# Editing a minibinder against an anti-sigma factor antagonist

Our target was an anti-sigma factor antagonist from Streptosporangiales, possibly a single domain of the protein.

Target sequence: MNGVHLSGVLPGRTAGAGQAEEDNMTVTPSAPPSDRIVVKLSGGLDSAAAPALREQLIDVLHRGTGVLVLDLSRVLSCDTAGLAVLIGTQRRARLLGTTISLLAPSPVVAKVLRSTGLDRSFSFCAA

Its site was mostly helical, with L83, A84 and I87 offering nonpolar surface, D79, T80 and S115 offering polar groups, and R54, R91 and R92 supplying positive charge.

The binder had 64 residues and faced this site with four strands and a C-terminal tail.

Starting sequence: MSKLEKKYKKIVNHELGIPIKDIKDIKAFPNEDGGAYILFEYEDKEYIMYISKNGEVQYNEIDF

Modelled complex:
């Protein structure tokens, strides 16, 4: 592959997306469980948030939980960068023996998940 | 290789400059809005691409 082409013409990168420190797309543990961790996501699941979110989800997975719940109730949008993080996180979780379950995707996010077939690749929690 | 796979490999080739022979494990998910999500492998890396009905493209490596 010509790496120049991928690096020079990558669409989907958004300048100025809110990755301010108050925009906490990071892990928010709800309890100190040994078998379940809940991570609440907020804002846009997009190119601005994706690198930090990916690192934080990797860190959560390496703590060795049986179930990781991603609470999507405050996620307002999702683009290919956000989808890449979700897919990559699921594949890493599968290698580690962790089940990922999605909670409360908005109608917009749920439509994106259906459009990609990812709604068939994830478990979903009841609200 | 199906007609649909050939179609989407041509789109990936046109938009990203990846030779068709190097595109592996392609899967496409056309949506109701006329666009499509396309997953594929290139040089042992995975990618997700969205192409809108108007030809606008976004894509990202799936890094895990």
């Amino acid at each position: 592959m010509n790496g120049v082409h991928l690096s020079g013409v990558l669409p989907g990168r958004t300048a100025g997306a809110g990755q301010a420190e108050e925009d906490n797309m990071t892990v928010t543990p709800s309890a100190p469980p040994s078998d379940r961790i809940v991570v609440k996501l907020s804002g846009g699941l997009d190119s601005a948030a994706a690198p930090a979110l990916r690192e934080q989800l990797i860190d959560v997975l390496h703590r060795g939980t049986g179930v990781l719940v991603l609470d999507l109730s405050r996620v307002l949008s999702c683009d290919t960068a956000g989808l890449a993080v979700l897919i990559g996180t699921q594949r890493r979780a599968r290698l580690l023996g962790t089940t990922i379950s999605l909670l409360a995707p908005s109608p917009v996010v749920a439509k994106v998940l259906r459009s990609t077939g990812l709604d068939r690749s994830f478990s979903f929690c009841a609200a | 290789m199906s007609k649909l796979e050939k179609k989407y490999k041509k789109i990936v080739n046109h938009e990203l400059g990846i030779p068709i022979k190097d595109i592996k494990d392609i899967k496409a998910f056309p949506n109701e809005d006329g666009g499509a999500y396309i997953l594929f492998e290139y040089e042992d890396k995975e990618y997700i691409m969205y192409i809108s009905k108007n030809g606008e493209v976004q894509y990202n490596e799936i890094d895990f």

All structures were computed, and so was every verdict on binding; nothing was measured. Each trial edited the incumbent, the best design so far. Throughout, edited positions belong to the binder, and the residues they touch belong to the target.

## Trial 1: E to D at position 46, N to L at position 60

On the strands, E46 formed a salt bridge with target R91, while N60 hydrogen-bonded to T80 and the A81 backbone. The prediction was a far worse binder. No reliable pose emerged; leucine's inability to make those hydrogen bonds was one plausible cause.

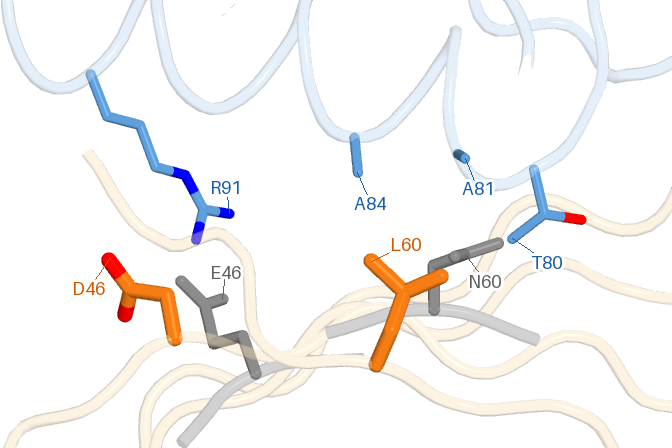
N to L at position 60 and E to D at 46 near target T80, A81 and R91, with old side chains gray, new ones orange and target residues blue. Throughout, dashed lines are the polar contacts of just the one model drawn; a bond that most other predictions lack is treated as absent in the text.

## Trial 2: F to K at position 29, D to E at 63, F to D at 64

F29 rested on target T116 and G117, D63 paired with R54, and F64 lay against G88 and R91. The variant was predicted to associate about as readily as the incumbent.

E63 kept the salt bridge, and the D64 backbone hydrogen-bonded to R54 and R92. However, K29 approached the like-charged R120, and binder D33 lost its bridge to K111. Gains and losses may have cancelled.

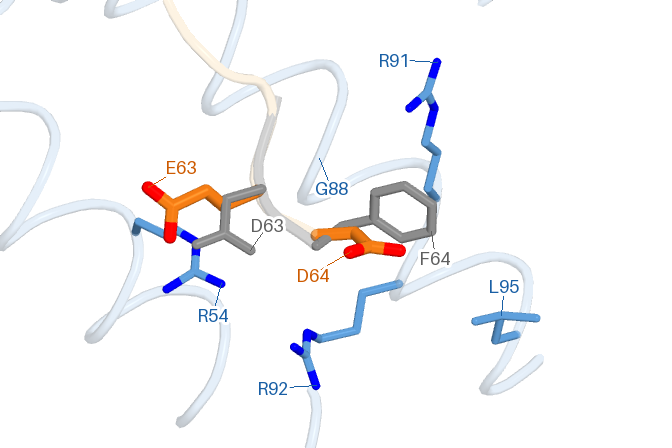
F to D at position 64 and D to E at 63, beside target R54, R91 and R92.

## Trial 3: Y to H at position 37, N to W at 60, D to W at 63

Y37, on the second strand, contacted target L83, S115 and T116; N60 held T80, and D63 held R54. The computed effect on binding was severely detrimental. The model could not place the binder confidently, perhaps because two bulky rings had replaced small polar groups.

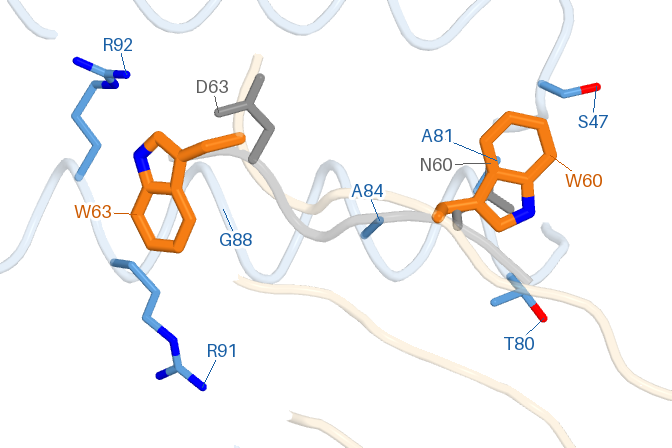
N to W at position 60 and D to W at 63, near target T80, A81 and R91.

## Trial 4: L to S at position 16, L to D at 39

L16, in the binder's helix, had no lasting target contact, and L39 grazed I87 and R91. Binding was expected to decrease. The pose shifted, and D39 only brushed R91. A charge may suit this partly nonpolar spot poorly, or serine may have unsettled the fold.

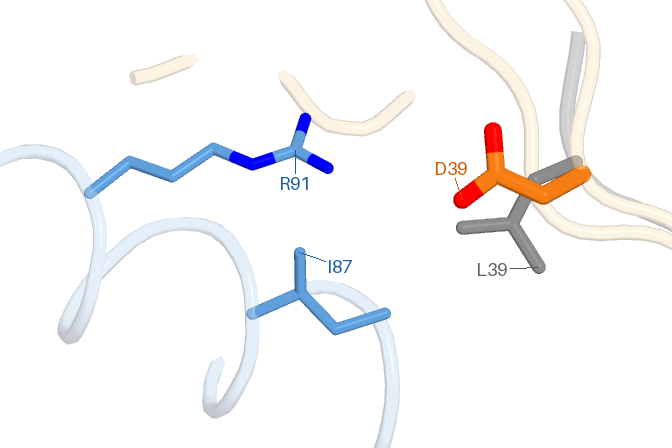
L to D at position 39, with target I87 and R91.

## Trial 5: L to M at position 39, I to V at 48, D to G at 63

L39 was at the edge of contact, I48 sat on target T80, L83 and A84, and D63 bridged to R54. The model suggested a better binder, and all three edits were carried forward.

M39 reached T116, V48 kept the same partners, and G63 gave up the salt bridge. Methionine's flexible reach may have helped, though no edit was tested alone.

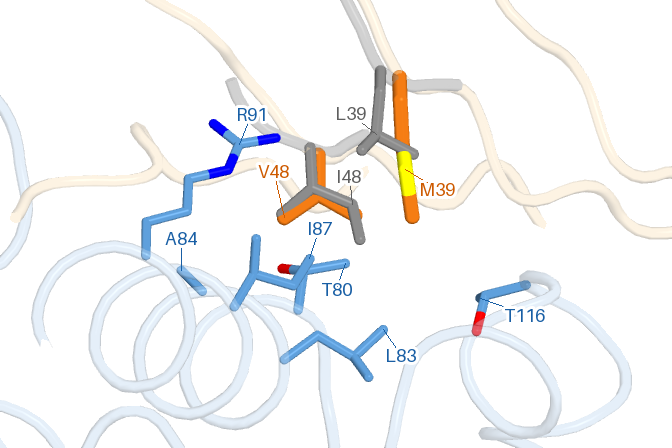
I to V at position 48 and L to M at 39, against target L83, A84 and T116.

## Trial 6: K to L at position 6, N to Q at 31, G to E at 63

K6 sat in the helix without steady contact, N31 skimmed target S115, and G63 skimmed R54 and G88. This variant was predicted to associate far more readily and became the incumbent.

Q31, one methylene longer, hydrogen-bonded to S115, and E63 settled against R54. Binder Y37 exchanged S115 for V112. The longer polar side chains plausibly helped, though an indirect contribution from L6 remained possible.

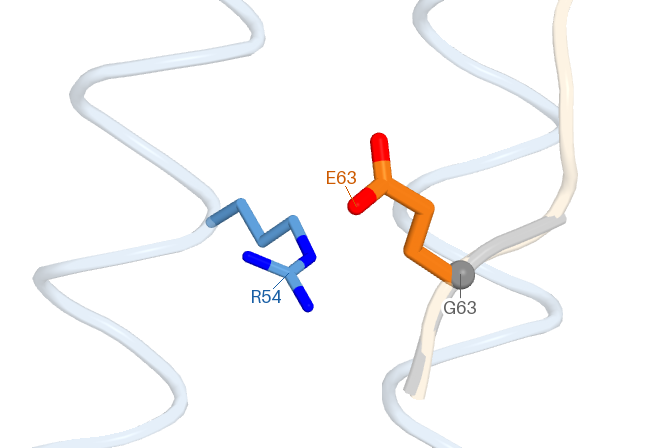
G to E at position 63, next to target R54.

## Trial 7: Y to F at position 37, Y to W at 50, E to Q at 61

Y37 now spanned target T80, L83, V112 and T116, while Y50 and E61 only brushed T80 and A84, respectively. The modelled effect was strongly unfavorable.

F37 lost T80 and V112, both of which W50 now touched, and Q61 stayed peripheral. Binder Q58 lost its hydrogen bond to D79. The large indole may have disturbed its neighbors, or the tyrosine hydroxyl at 37 may have been missed.

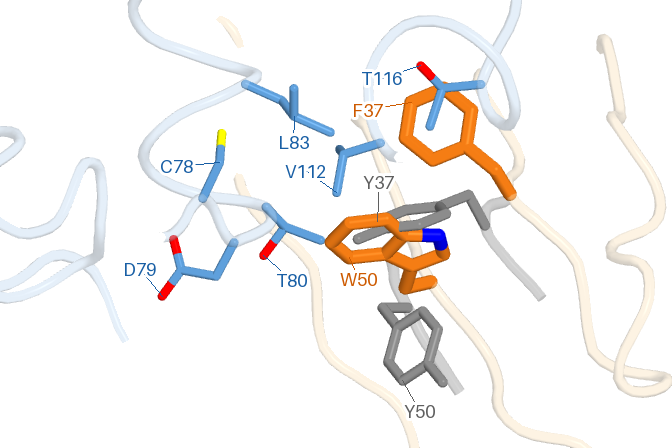
Y to F at position 37 and Y to W at 50, around target T80, L83 and V112.

## Trial 8: M to H at position 39, Q to S at 58, N to W at 60

M39 touched target T116 and L118. On the fourth strand, Q58 hydrogen-bonded to D79 and T80, and N60 to T80 and A81. Binding was expected to fall sharply. No dependable pose was found, possibly because both polar anchors were altered at once.

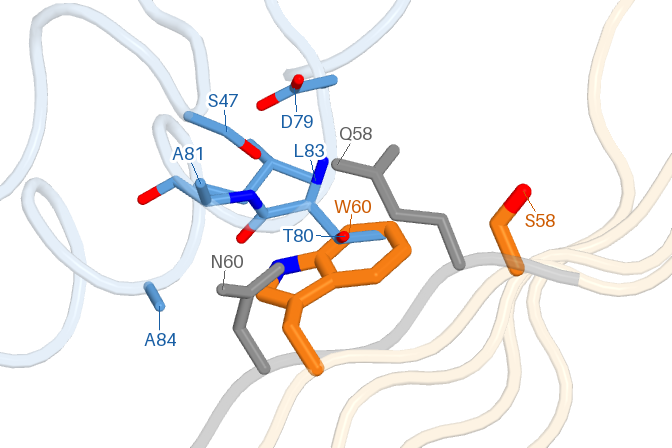
N to W at position 60 and Q to S at 58, laid onto the earlier design's pose near target D79, T80 and A81.

## Trial 9: E to D at position 32, Q to G at 58, E to L at 63

E32, in a loop, grazed target K111; Q58 gripped D79 and T80; E63 leaned on R54. The calculation pointed to a worse binder.

D32 gained a salt bridge to K111 and L63 still met R54, but G58 scarcely reached T80. The new ion pair apparently could not repay the lost hydrogen bonds.

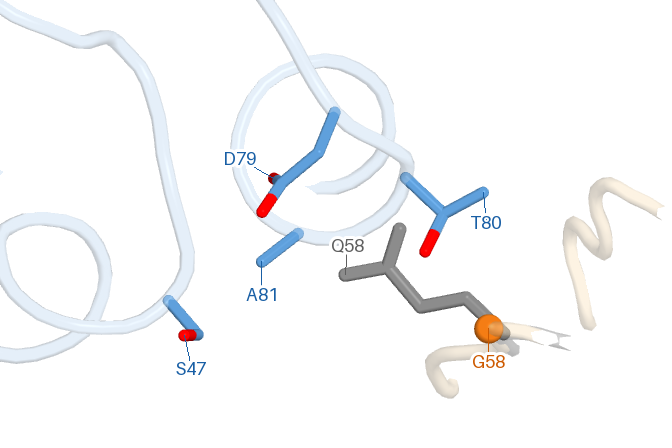
Q to G at position 58, with target D79 and T80.

## Trial 10: E to D at position 46, V to I at 48, Y to F at 50

Along the third strand, E46 paired with target R91, V48 covered T80, L83 and A84, and Y50 skimmed T80. Predicted association was about level with the incumbent's.

Each replacement kept its partners, which probably explained the tolerance. It also made leucine at 60 the likelier culprit in trial 1.

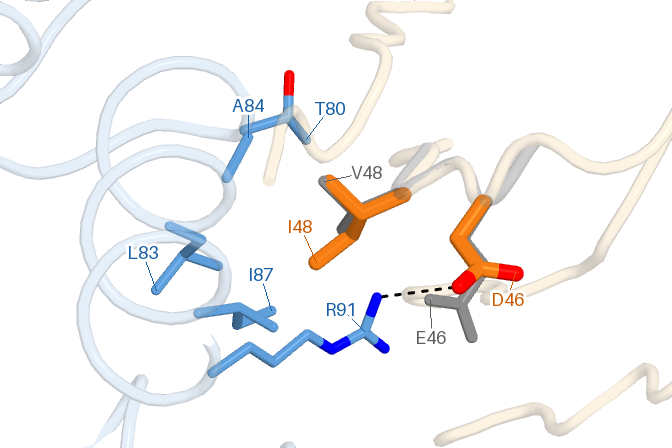
V to I at position 48 and E to D at 46, facing target L83, A84 and R91.

## Trial 11: Y to F at position 37, E to S at 46, N to Y at 60

Y37 lay across the patch containing target V112, E46 bridged to R91, and N60 bonded to T80 and A81. The predicted effect was heavily detrimental.

F37 lost V112, S46 traded the salt bridge for a hydrogen bond, and Y60 touched S47, T80 and A81 without hydrogen bonding. Binder Q58 also let go of D79, suggesting that bulk at 60 disrupted the neighboring polar contacts.

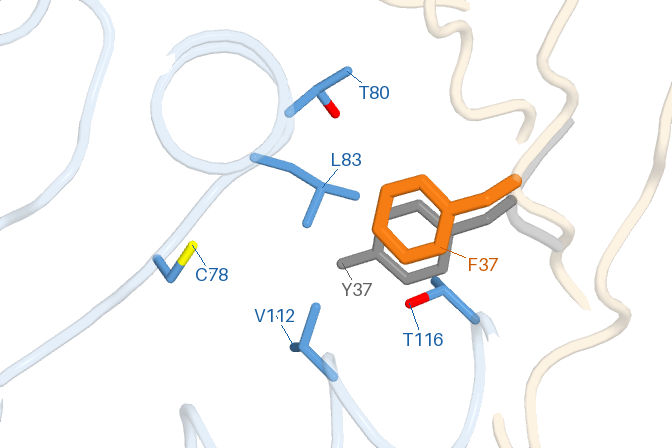
Y to F at position 37, among target L83, V112 and T116.

## Trial 12: Y to F at position 50, S to T at 52, E to P at 63

Y50 hardly met target T80, S52 had no steady partner, and E63 rested on R54. Binding was expected to stay about level.

F50 and T52 changed little. P63 contacted R54, A84 and V85, while binder F64 moved from R91 and L95 to R54 and I58. The tail seemed able to swap one set of contacts for another.

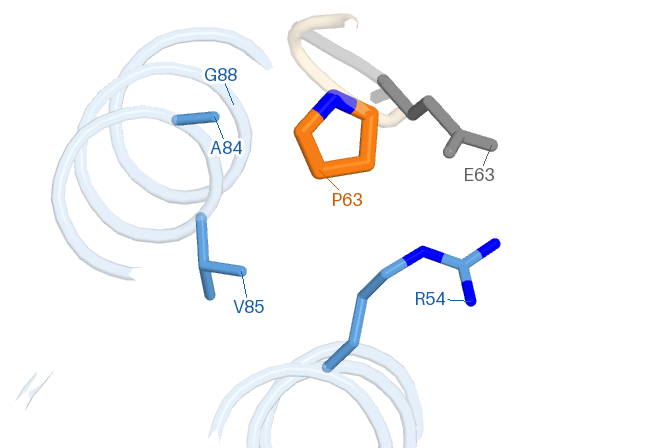
E to P at position 63, by target R54, A84 and V85.

## Trial 13: Q to M at position 58, I to F at 62, E to Q at 63

Q58 bonded to target D79 and T80, I62 nestled against A84 and I87, and E63 touched R54. Computation indicated a much worse binder, with no trustworthy pose. Methionine lacks glutamine's hydrogen-bonding amide, and phenylalanine may have crowded the target helix.

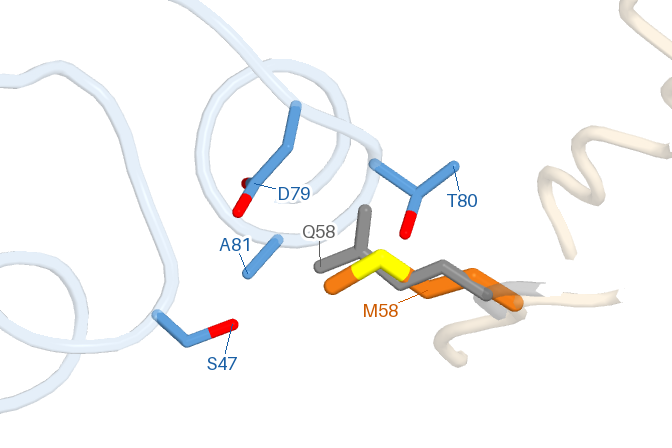
Q to M at position 58, near target D79 and T80.

## Trial 14: Y to F at position 37, I to G at 62

Y37 covered target T80, L83, V112 and T116, and I62 covered A84 and I87. The variant was predicted to associate far less readily, and its placement was uncertain. Glycine removed a nonpolar contact and probably loosened the tail, though the missing hydroxyl at 37 could share the blame.

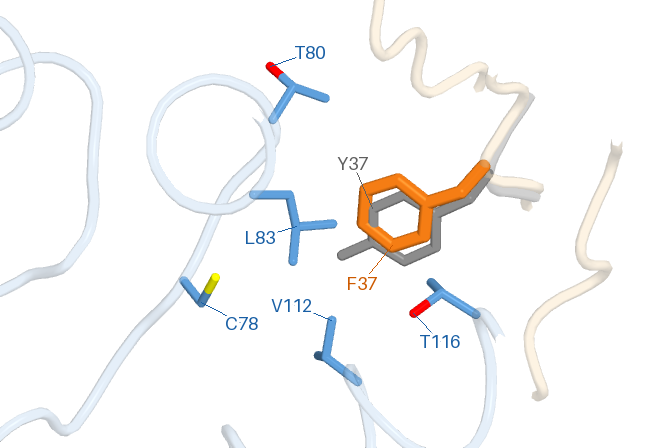
Y to F at position 37, with target T80, L83 and V112.

## Trial 15: M to F at position 39, F to D at 64

M39 lay on target T116 and L118, and F64 on G88, R91 and L95. The computed effect was favorable, and both edits entered the incumbent.

F39 retained T116. D64 contacted R91, and its backbone hydrogen-bonded to R54 and R92. An acid among three arginines made electrostatic sense, but the same edit had been part of a neutral set in trial 2, so F39 may have contributed.

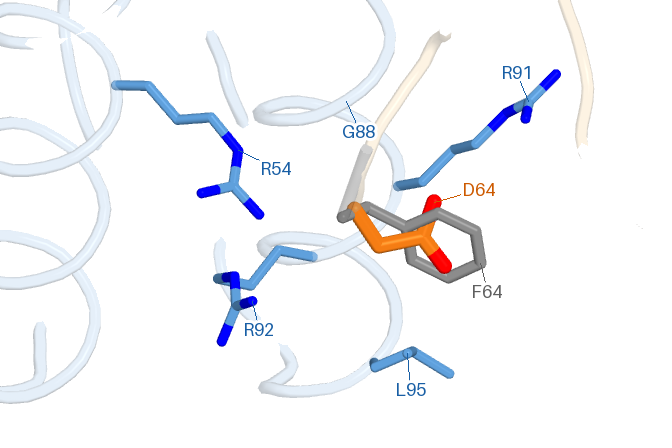
F to D at position 64, amid target R54, R91 and R92.

## Trial 16: F to K at position 29, I to V at 51

F29 touched target T116, and I51 had no regular contact. Binding was expected to hold roughly steady. K29 still rested on T116, presumably because lysine's aliphatic stem could stand in for the ring, and V51 stayed off the interface.

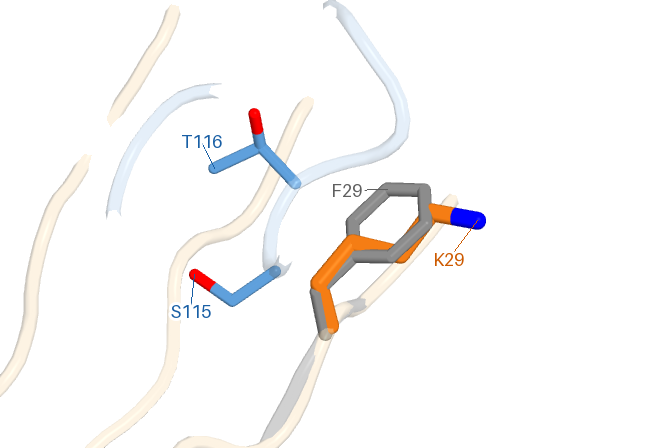
F to K at position 29, beside target S115 and T116.

## Trial 17: F to K at position 29, E to D at 46, N to S at 60

F29 met target T116, E46 paired with R91, and N60 bonded to T80 and the A81 backbone. The prediction was an essentially neutral change.

All those interactions survived. Serine preserved both hydrogen bonds, suggesting that position 60 needed a small polar group rather than asparagine specifically.

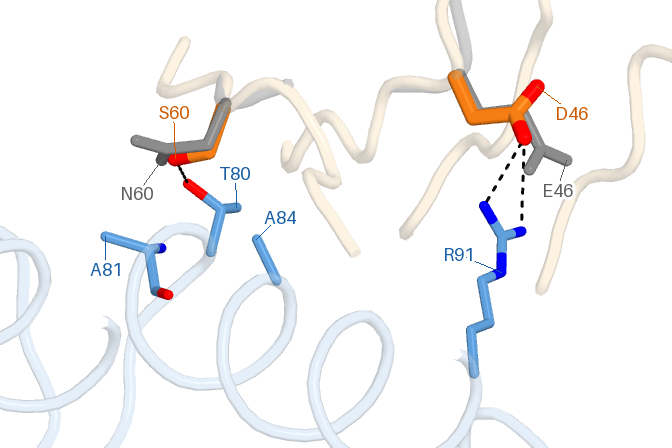
N to S at position 60 and E to D at 46, with target T80, A81 and R91.

## Trial 18: Q to N at position 31, D to F at 64

Q31 hydrogen-bonded to target S115, and D64 sat among the arginines. The variant was predicted to associate less readily.

N31 fell short of its hydrogen bond, while F64 kept the backbone bonds but lacked the side-chain charge. Binder Y37 lost T80, and V48 lost A84. Either reversal could have been responsible.

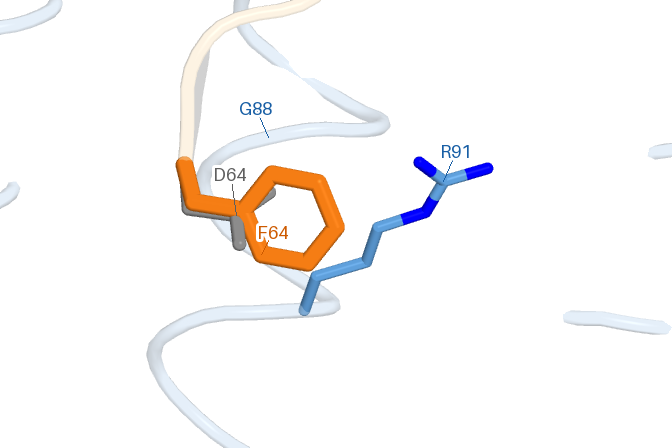
D to F at position 64, near target G88 and R91.

## What this target wants from a binder

The best design came from trial 15 and carried L6, Q31, F39, V48, E63 and D64 as its changes. It was predicted to bind far better than the start, with a confidently modelled interface.

Final sequence: MSKLELKYKKIVNHELGIPIKDIKDIKAFPQEDGGAYIFFEYEDKEYVMYISKNGEVQYNEIED

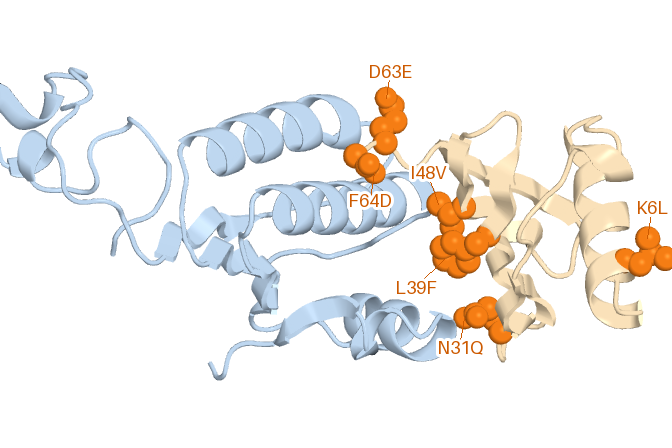
The final complex, with target pale blue, binder pale orange and side chains that differ from the start as orange spheres.

The predictions favored polar anchors on the fourth strand: glutamine at 58 for target D79 and T80, and asparagine or serine at 60 for T80 and A81. Beside these, they favored tyrosine at 37 over L83 and V112, a nonpolar residue at 39 against T116, valine or isoleucine at 48, and isoleucine at 62 against A84 and I87.

Around the edges, they favored glutamine at 31 to reach S115 and acids at 46 and 64 facing the arginines. Position 63 accepted several side chains, ending with glutamate paired to R54, and position 29 tolerated lysine.

They argued against large or nonpolar residues at 60, aspartate or histidine at 39, and replacing Y37, Q58 or I62. Because edits always came in groups, these preferences remain inferences, best supported where they recurred.